Student: The target is a hemerythrin-like domain-containing protein from Agaricineae: MDTDQAEIEMKQWNRLADRMDMFHNMFKDDFNQLYDLADGSFDKLGLGLSGYLQLAQSLINHLTLHHNLEERYIFPSLGEYLPQFSKSVNGAHLQSHHDIHEGLESLGSLVKKWSKDPSHYSPNEMRQCLDGFREVLFHHLDEEVRDLQGENLMKYMTLQDVNRITV

The starting design is an 87-residue minibinder: NKEKKIEEELEKLKKALKKIKKELKKIKNKKDFRKVKKDIDKAEAFFTILFKDVEDVDNEEIKRELIKLYELFMYLRFELRKKKKKI

In silico complex, binder last:
């Protein structure tokens, strides 16, 4: 098998990781935007507090949908092959989703509070909330991608198996 | 029956996402961008409802189709983000 065919096959082996990484980078960018703008800098972008809070709610909605689809459909598919996603051992990913969900609930509570009373907005409260789940979120997002790298998939799956999985 | 209704809803979502894909390629200004964003937001709401309905269905083809449409939805969000930087 020549080098070009080997490169094509390695791209196929990494398809799931590359796709998930693309999605996860959007979540990281959105989180970092919320963190960076928390000091009131959202006004420089023309958003105002209301626009900033809408960005926060959008992140909550997108991450919640993403994790729900993973738990119900994607992880069970992967768990048939990968021990990192098996029902008996997948507690780390599910626990991370639970911890992130608690952080998203706290964020949602602040969005509701400040939507009702904008004068109480606090950059420190916002950043403290985000800091409360930042590490779990970023580590989890990276860990899923790492578990989906072709080098790991090769241990448990054929390339045909990989091609049948959608993420 | 329930599966037939879900299949009809999946087809509606697929058509909506394909329409969004075409509209996204035609974005020239902020007005176009806001329209496509509104359509993406509608698709997200539709996903949220459909996701709950599929939850009760033991049919792997329906589940696989839902995930395929989710992949397309996320791709369209990615492409819209890229377009925002250009306008």
């Amino acid at each position: 098998m020549d080098t070009d065919q080997a490169e094509i096959e390695m791209k196929q082996w990494n398809r799931l990781a590359d796709r998930m990484d693309m999605f996860h980078n959007m979540f990281k960018d959105d989180f970092n935007q919320l963190y960076d703008l928390a000091d009131g800098s959202f006004d420089k972008l023309g958003l105002g507090l209301s626009g900033y809070l809408q960005l926060a709610q959008s992140l909550i909605n997108h991450l919640t949908l993403h994790h729900n689809l993973e738990e119900r459909y994607i992880f069970p598919s992967l768990g048939e092959y990968l021990p990192q996603f098996s029902k008996s051992v997948n507690g780390a990913h599910l626990q991370s989703h639970h911890d992130i969900h608690e952080g998203l609930e706290s964020l949602g509570s602040l969005v509701k509070k400040w939507s009702k009373d904008p004068s109480h907005y606090s950059p420190n409260e916002m950043r403290q909330c985000l800091d409360g789940f930042r590490e779990v979120l970023f580590h989890h997002l990276d860990e899923e991608v790492r578990d989906l790298q072709g080098e790991n998939l090769m241990k448990y799956m054929t390339l045909q198996d990989v091609n049948r999985i959608t993420v | 029956n329930k599966e037939k209704k879900i299949e009809e809803e999946l087809e509606k979502l697929k058509k909506a996402l394909k329409k969004i894909k075409k509209e996204l390629k035609k974005i020239k200004n902020k007005k176009d961008f806001r329209k496509v964003k509104k359509d993406i937001d509608k698709a997200e709401a539709f996903f949220t409802i459909l996701f709950k309905d599929v939850e009760d269905v033991d049919n792997e083809e329906i589940k696989r189709e839902l995930i395929k449409l989710y992949e397309l939805f996320m791709y369209l969000r990615f492409e819209l983000r890229k377009k925002k930087k250009k306008i």

Where do they meet?

Tutor: Mostly along target helices. Binder helix 2 sets E44 against the target's H62, and F51 and E55 against R72. From binder helix 3, I67 and Y70 cover target L69, M74 and F78 meet a greasy patch of M22, F23, M26 and F27, and E71 and R81 form salt bridges. Structures and outcomes here are computed rather than measured, with each effect drawn from comparing predicted interfaces.

Student: If E71L+R81K is the only difference from the start, does predicted binding stay the same?

Tutor: No, it decreases. Binder E71 gives up its salt bridge to target R19, and the leucine lies against F23, T166 and V167. Binder R81 pairs with target D30 and holds M26 through packing and a backbone hydrogen bond, whereas lysine only pairs with D29. Either mutation could be responsible.

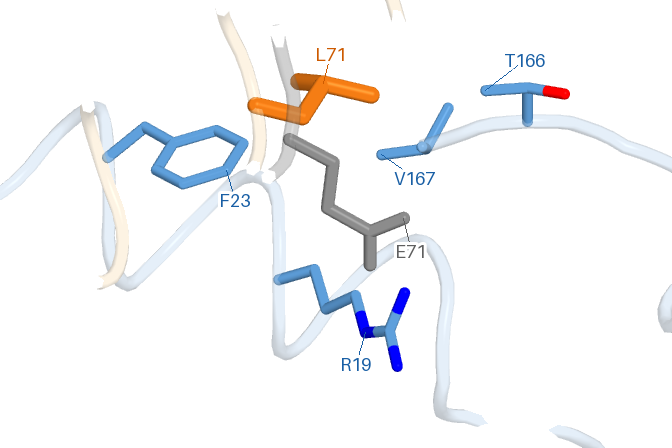
E71L near target R19, F23, T166 and V167, with the old side chain gray, the new one orange and target residues blue. Each close-up shows one of several predicted models, with close polar atoms joined by dashes; only those that persist from model to model count as bonds in the text.

Student: Is Y70I worth pursuing for binding?

Tutor: No, it is predicted to bind far worse. The binder's tyrosine spans target L65, H66 and L69 and hydrogen-bonds to H66. Isoleucine keeps only L69, presumably because it lacks both the reach and the polar tip.

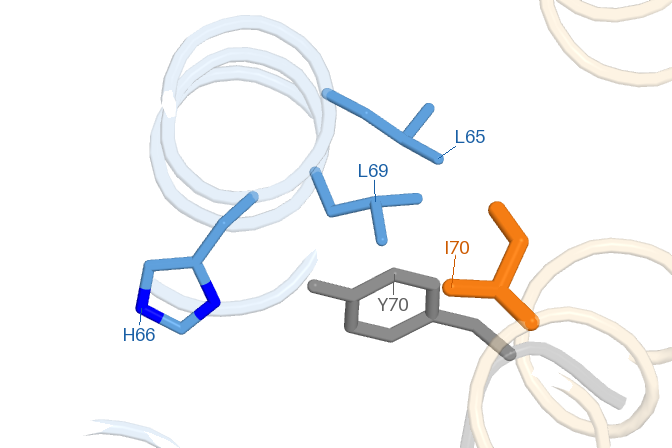
Y70I with target L65, H66 and L69.

Student: Is I67V deleterious to binding?

Tutor: No, the prediction is advantageous. Valine keeps isoleucine's contacts with target Y73, I74 and T166 but loses L69, while binder E71 gains T166. Being one carbon smaller may let the helix settle more comfortably. This becomes the best design so far.

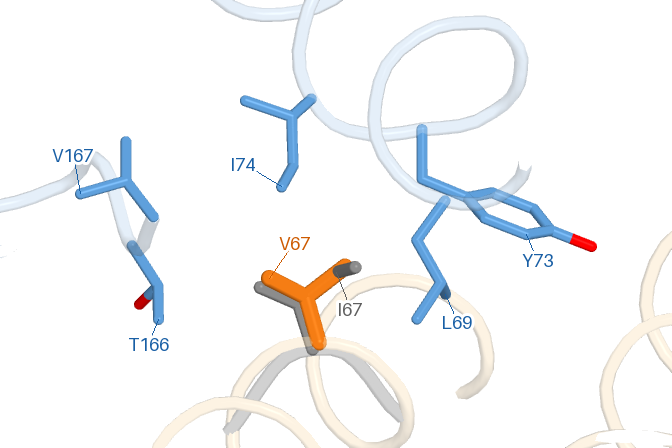
I67V among target L69, Y73, I74, T166 and V167.

Student: Is binding diminished when E44Q+K63I is added?

Tutor: Yes, it is predicted to weaken. Glutamine at binder position 44 still hydrogen-bonds to target H62, but its backbone partner shifts from H62 to N61. Isoleucine at 63 rests on target Y73, as lysine does. Each mutation removes a charge, though these modest contact changes don't explain the decline.

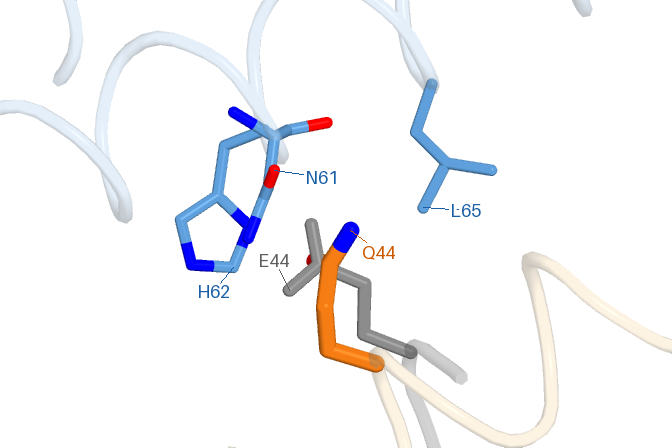
E44Q beside target N61, H62 and L65.

Student: With E55L+F78L on the best design so far, does binding hold steady?

Tutor: No, it is expected to fall. Leucine at binder position 55 still lies against target R72 but cannot make glutamate's salt bridge. Leucine at 78 keeps target M22 and M26, although it may cover them less well than a ring. The two effects can't be separated.

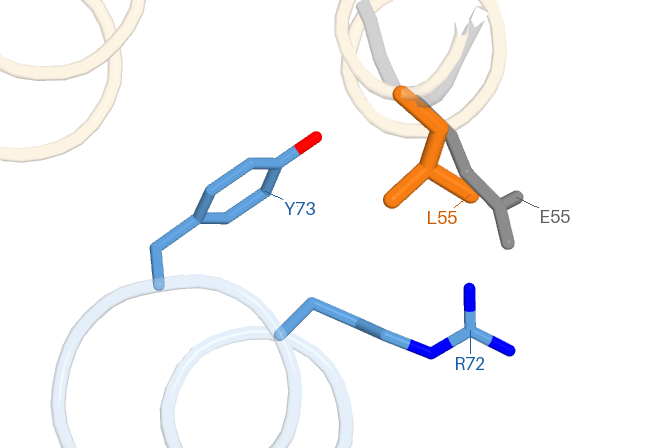
E55L with target R72 and Y73.

Student: Does Y70L+R77L merit pursuing?

Tutor: No, modelled binding is much worse. Like isoleucine, leucine at binder position 70 retains only target L69. Leucine at 77 stays against target M26 and H62 but loses arginine's salt bridge to D30 and hydrogen bond to H62. Given Y70I, losing the tyrosine could account for much of this.

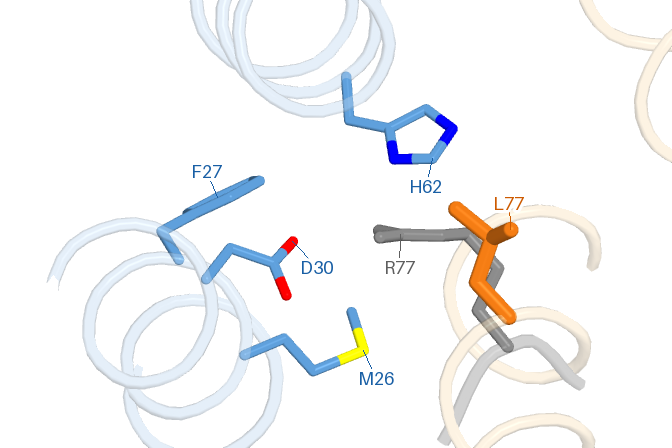
R77L with target M26, F27, D30 and H62.

Student: Does Y75N harm binding?

Tutor: No, it is predicted to be neutral. The binder's tyrosine only grazes target M22 and F23, and asparagine hydrogen-bonds to R19 instead. Such a bond at the rim competes with water, which may be why it adds little. Y75 stays.

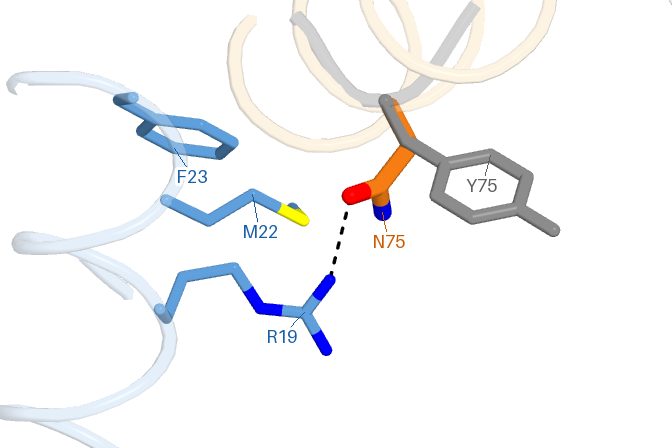
Y75N near target R19, M22 and F23.

Student: Is binding reduced in the E55H variant?

Tutor: No, it is essentially undiminished in the prediction. Histidine replaces the salt bridge to target R72 with a hydrogen bond, keeping the packing and the backbone bond to Y73. A negative charge therefore seems dispensable here, though E55 is retained.

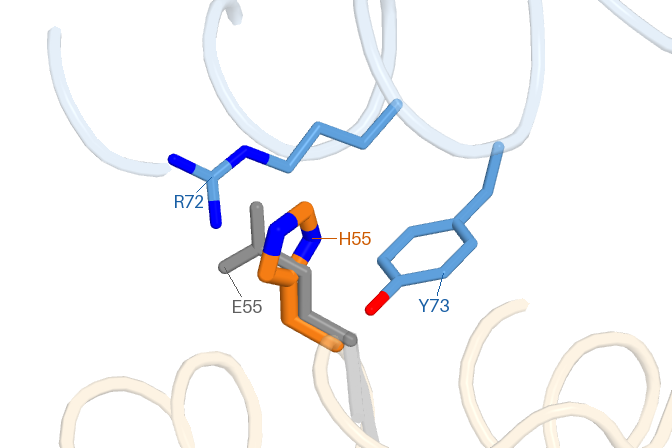
E55H beside target R72 and Y73.

Student: If K68F+R77E is the only change, does binding remain the same?

Tutor: No, the computed binding drops. Binder position 68 hardly reaches target T166 with either side chain. Glutamate at 77 keeps target M26 but loses H62 and the salt bridge to D30. Putting an acid near that aspartate is the likelier cause, although it isn't tested alone.

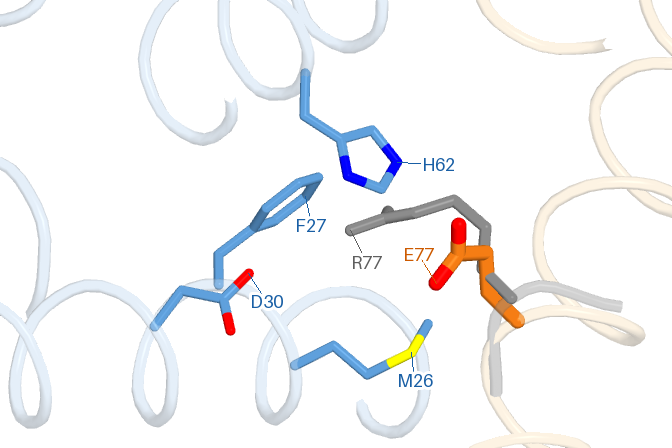
R77E with target M26, F27, D30 and H62.

Student: Is E55Q+V67N worth taking forward?

Tutor: No, it is expected to bind far worse. Glutamine at binder position 55 stays against target R72 without the salt bridge, while asparagine at 67 keeps Y73 and T166 but loses I74. Since E55H is tolerated, I suspect the polar amide at 67, which is costly to strip of water among greasy neighbours.

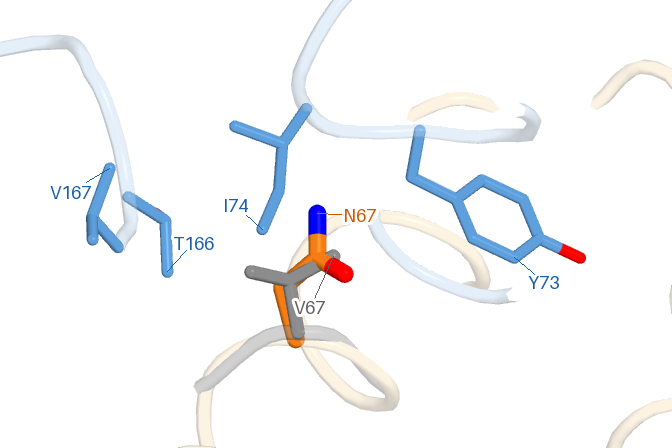
V67N among target Y73, I74, T166 and V167.

Student: Is E44F+R81N detrimental?

Tutor: No, it is predicted to help. Phenylalanine at binder position 44 trades hydrogen bonds to target H62 for packing across N61, H62 and L65. Asparagine at 81 gives up the D30 salt bridge and only brushes M26. Binder F47 also gains target L69, and F73 gains H62. Broader aromatic cover plausibly outweighs the lost polar bonds, but neither mutation is isolated. Both join I67V in the best design so far.

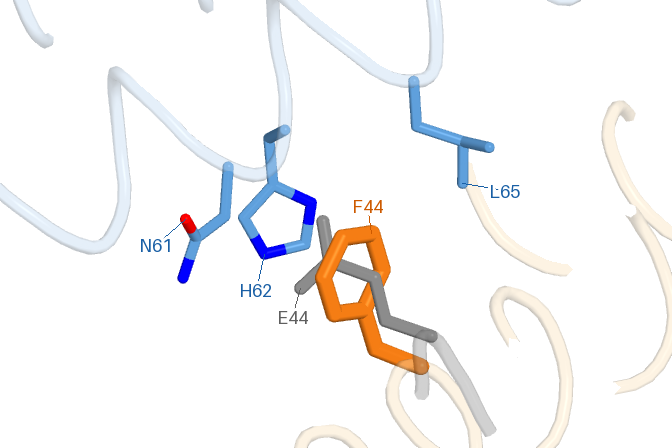
E44F against target N61, H62 and L65.

Student: Is binding diminished with F47V+E71L?

Tutor: Yes, sharply, according to the prediction. Binder F47 covers target L65 and L69, whereas valine scarcely reaches L65, and neighbouring F44 loses N61 and L65 too. Leucine at 71 again gives up target R19 and sits against F23, T166 and V167. The aromatic cluster may be loosening, but E71L could contribute as well.

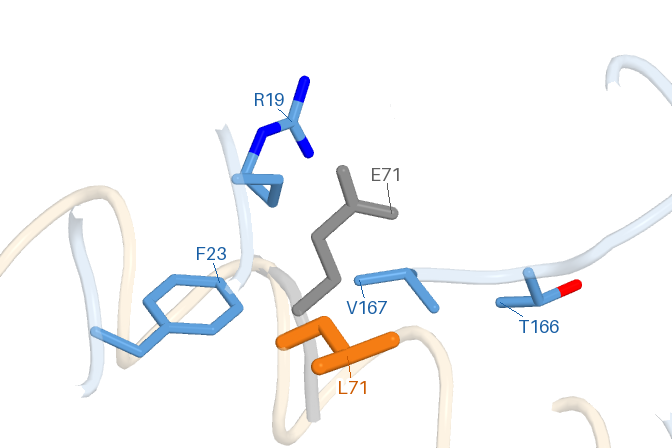
E71L with target R19, F23, T166 and V167.

Student: Does L66I+R77Y leave binding as it is?

Tutor: Yes, it is predicted to stay about the same. Binder position 66 rests on target Y73 either way. Tyrosine at 77 loses the D30 salt bridge but keeps M26 and H62, so a large ring may be able to stand in for arginine. Neither mutation is kept.

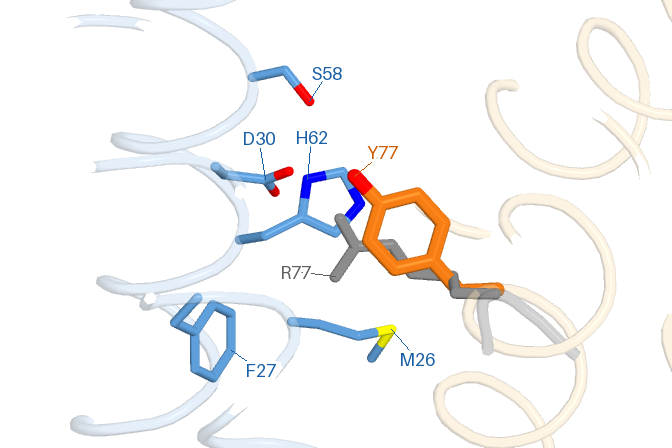
R77Y with target M26, F27, D30, S58 and H62.

Student: Is F78Y worth pursuing?

Tutor: Not for binding, which is about unchanged in the prediction. Both rings lie on target M22 and M26, and the added hydroxyl finds no partner on the target. F78 stays.

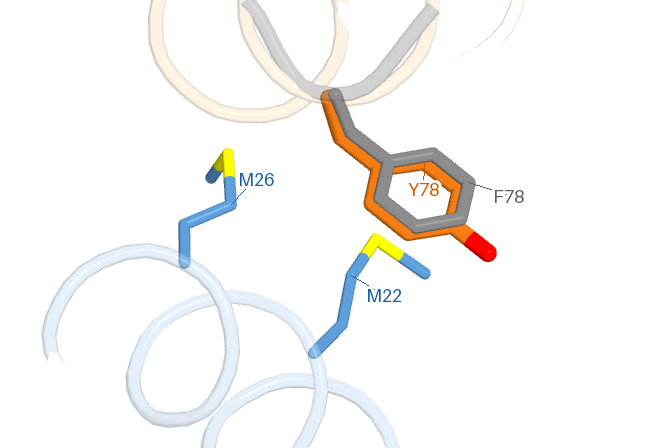
F78Y against target M22 and M26.

Student: Is Y70R+F73L deleterious?

Tutor: Yes, it is predicted to be. Arginine at binder position 70 preserves tyrosine's hydrogen bond to target H66 and its packing on H66 and L69. Leucine at 73 loses phenylalanine's contact with target H62, and binder V67 slips off I74. The cost could lie in either lost ring, or in the new charge beside hydrophobic residues.

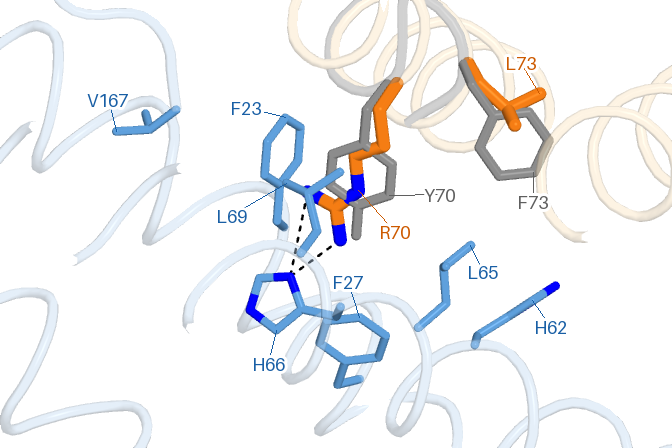
Y70R+F73L with target F23, F27, H62, L65, H66, L69 and V167.

Student: Does R64K lessen binding?

Tutor: No, expected binding is about the same. The binder's arginine only skims target T166, and lysine has no lasting contact, so there seems little to lose. R64 remains.

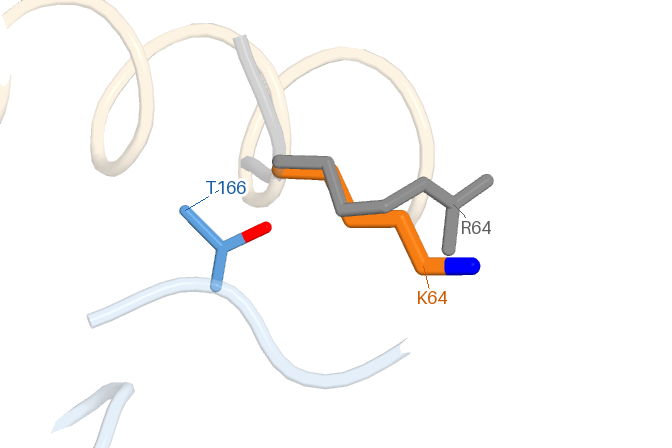
R64K near target T166.

Student: If K63H+E71S is the only difference from the best design so far, does binding stay the same?

Tutor: No, it is predicted to increase. Histidine at binder position 63 lies on target Y73, as lysine does. Serine at 71 abandons the R19 salt bridge and only lightly touches F23 and V167. Meanwhile binder Y70 gains target F23, and F51 gains a backbone hydrogen bond to R72. A small residue at 71 may make room for closer packing, though histidine could share the credit. Both mutations are kept.

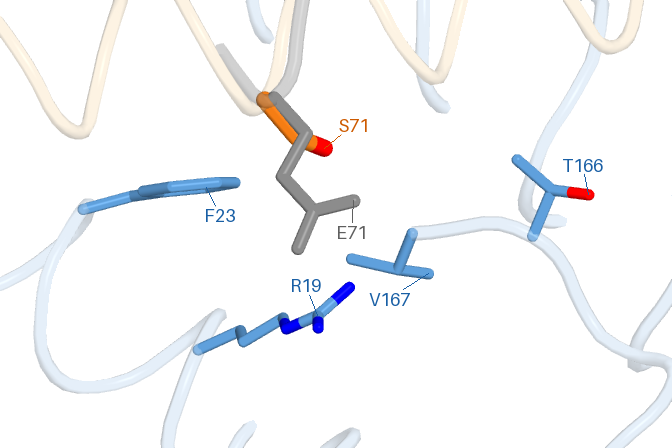
E71S with target R19, F23, T166 and V167.

Student: Which design is best overall?

Tutor: The one carrying E44F+K63H+I67V+E71S+R81N. It is predicted to bind far better than the start, with a confidently modelled interface.

Its sequence is: NKEKKIEEELEKLKKALKKIKKELKKIKNKKDFRKVKKDIDKAFAFFTILFKDVEDVDNEEIHRELVKLYSLFMYLRFELNKKKKKI

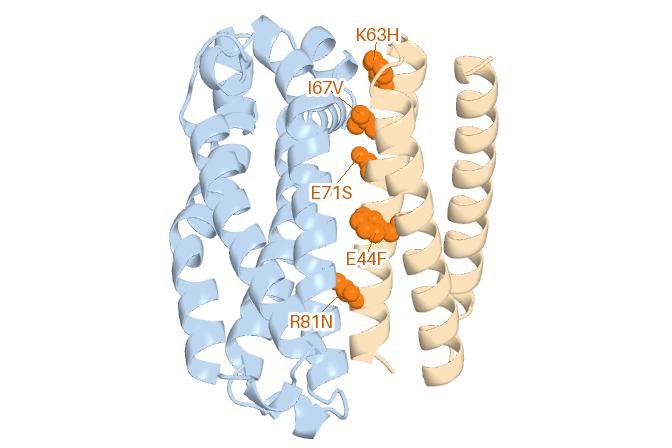
The final complex, with the target pale blue, the binder pale orange and side chains that differ from the start as orange spheres.

Student: So what does this target want from a binder?

Tutor: The predictions favor broad aromatic cover of its helices. Binder Y70 has the clearest support, lying across target F23, H66 and L69 and hydrogen-bonding to H66. Binder F44, F47 and F51 cover the target stretch from N61 to Y73, and F73 adds a contact with H62. Binder M74 and a ring at 78 cover the patch around target M22 and M26, although M74, like F51, is never varied.

At binder position 67, they favor a small hydrophobic side chain, valine over isoleucine. Position 77 seems to suit arginine or tyrosine, reaching target M26 and H62, and 55 accepts glutamate or histidine beside target R72. H63, S71 and N81 belong to the best design, but each arrives with another mutation. Binder positions 64 and 75 tolerate the swaps tried.

The predictions argue against a shorter aliphatic residue at 70. Less certainly, because the evidence comes from paired mutations, they disfavor shrinking the rings at 47, 73 or 78, a polar residue at 67, leucine at 71 and an acid at 77. Salt bridges appear negotiable, since the best design gives up those from positions 71 and 81 and is still expected to bind better.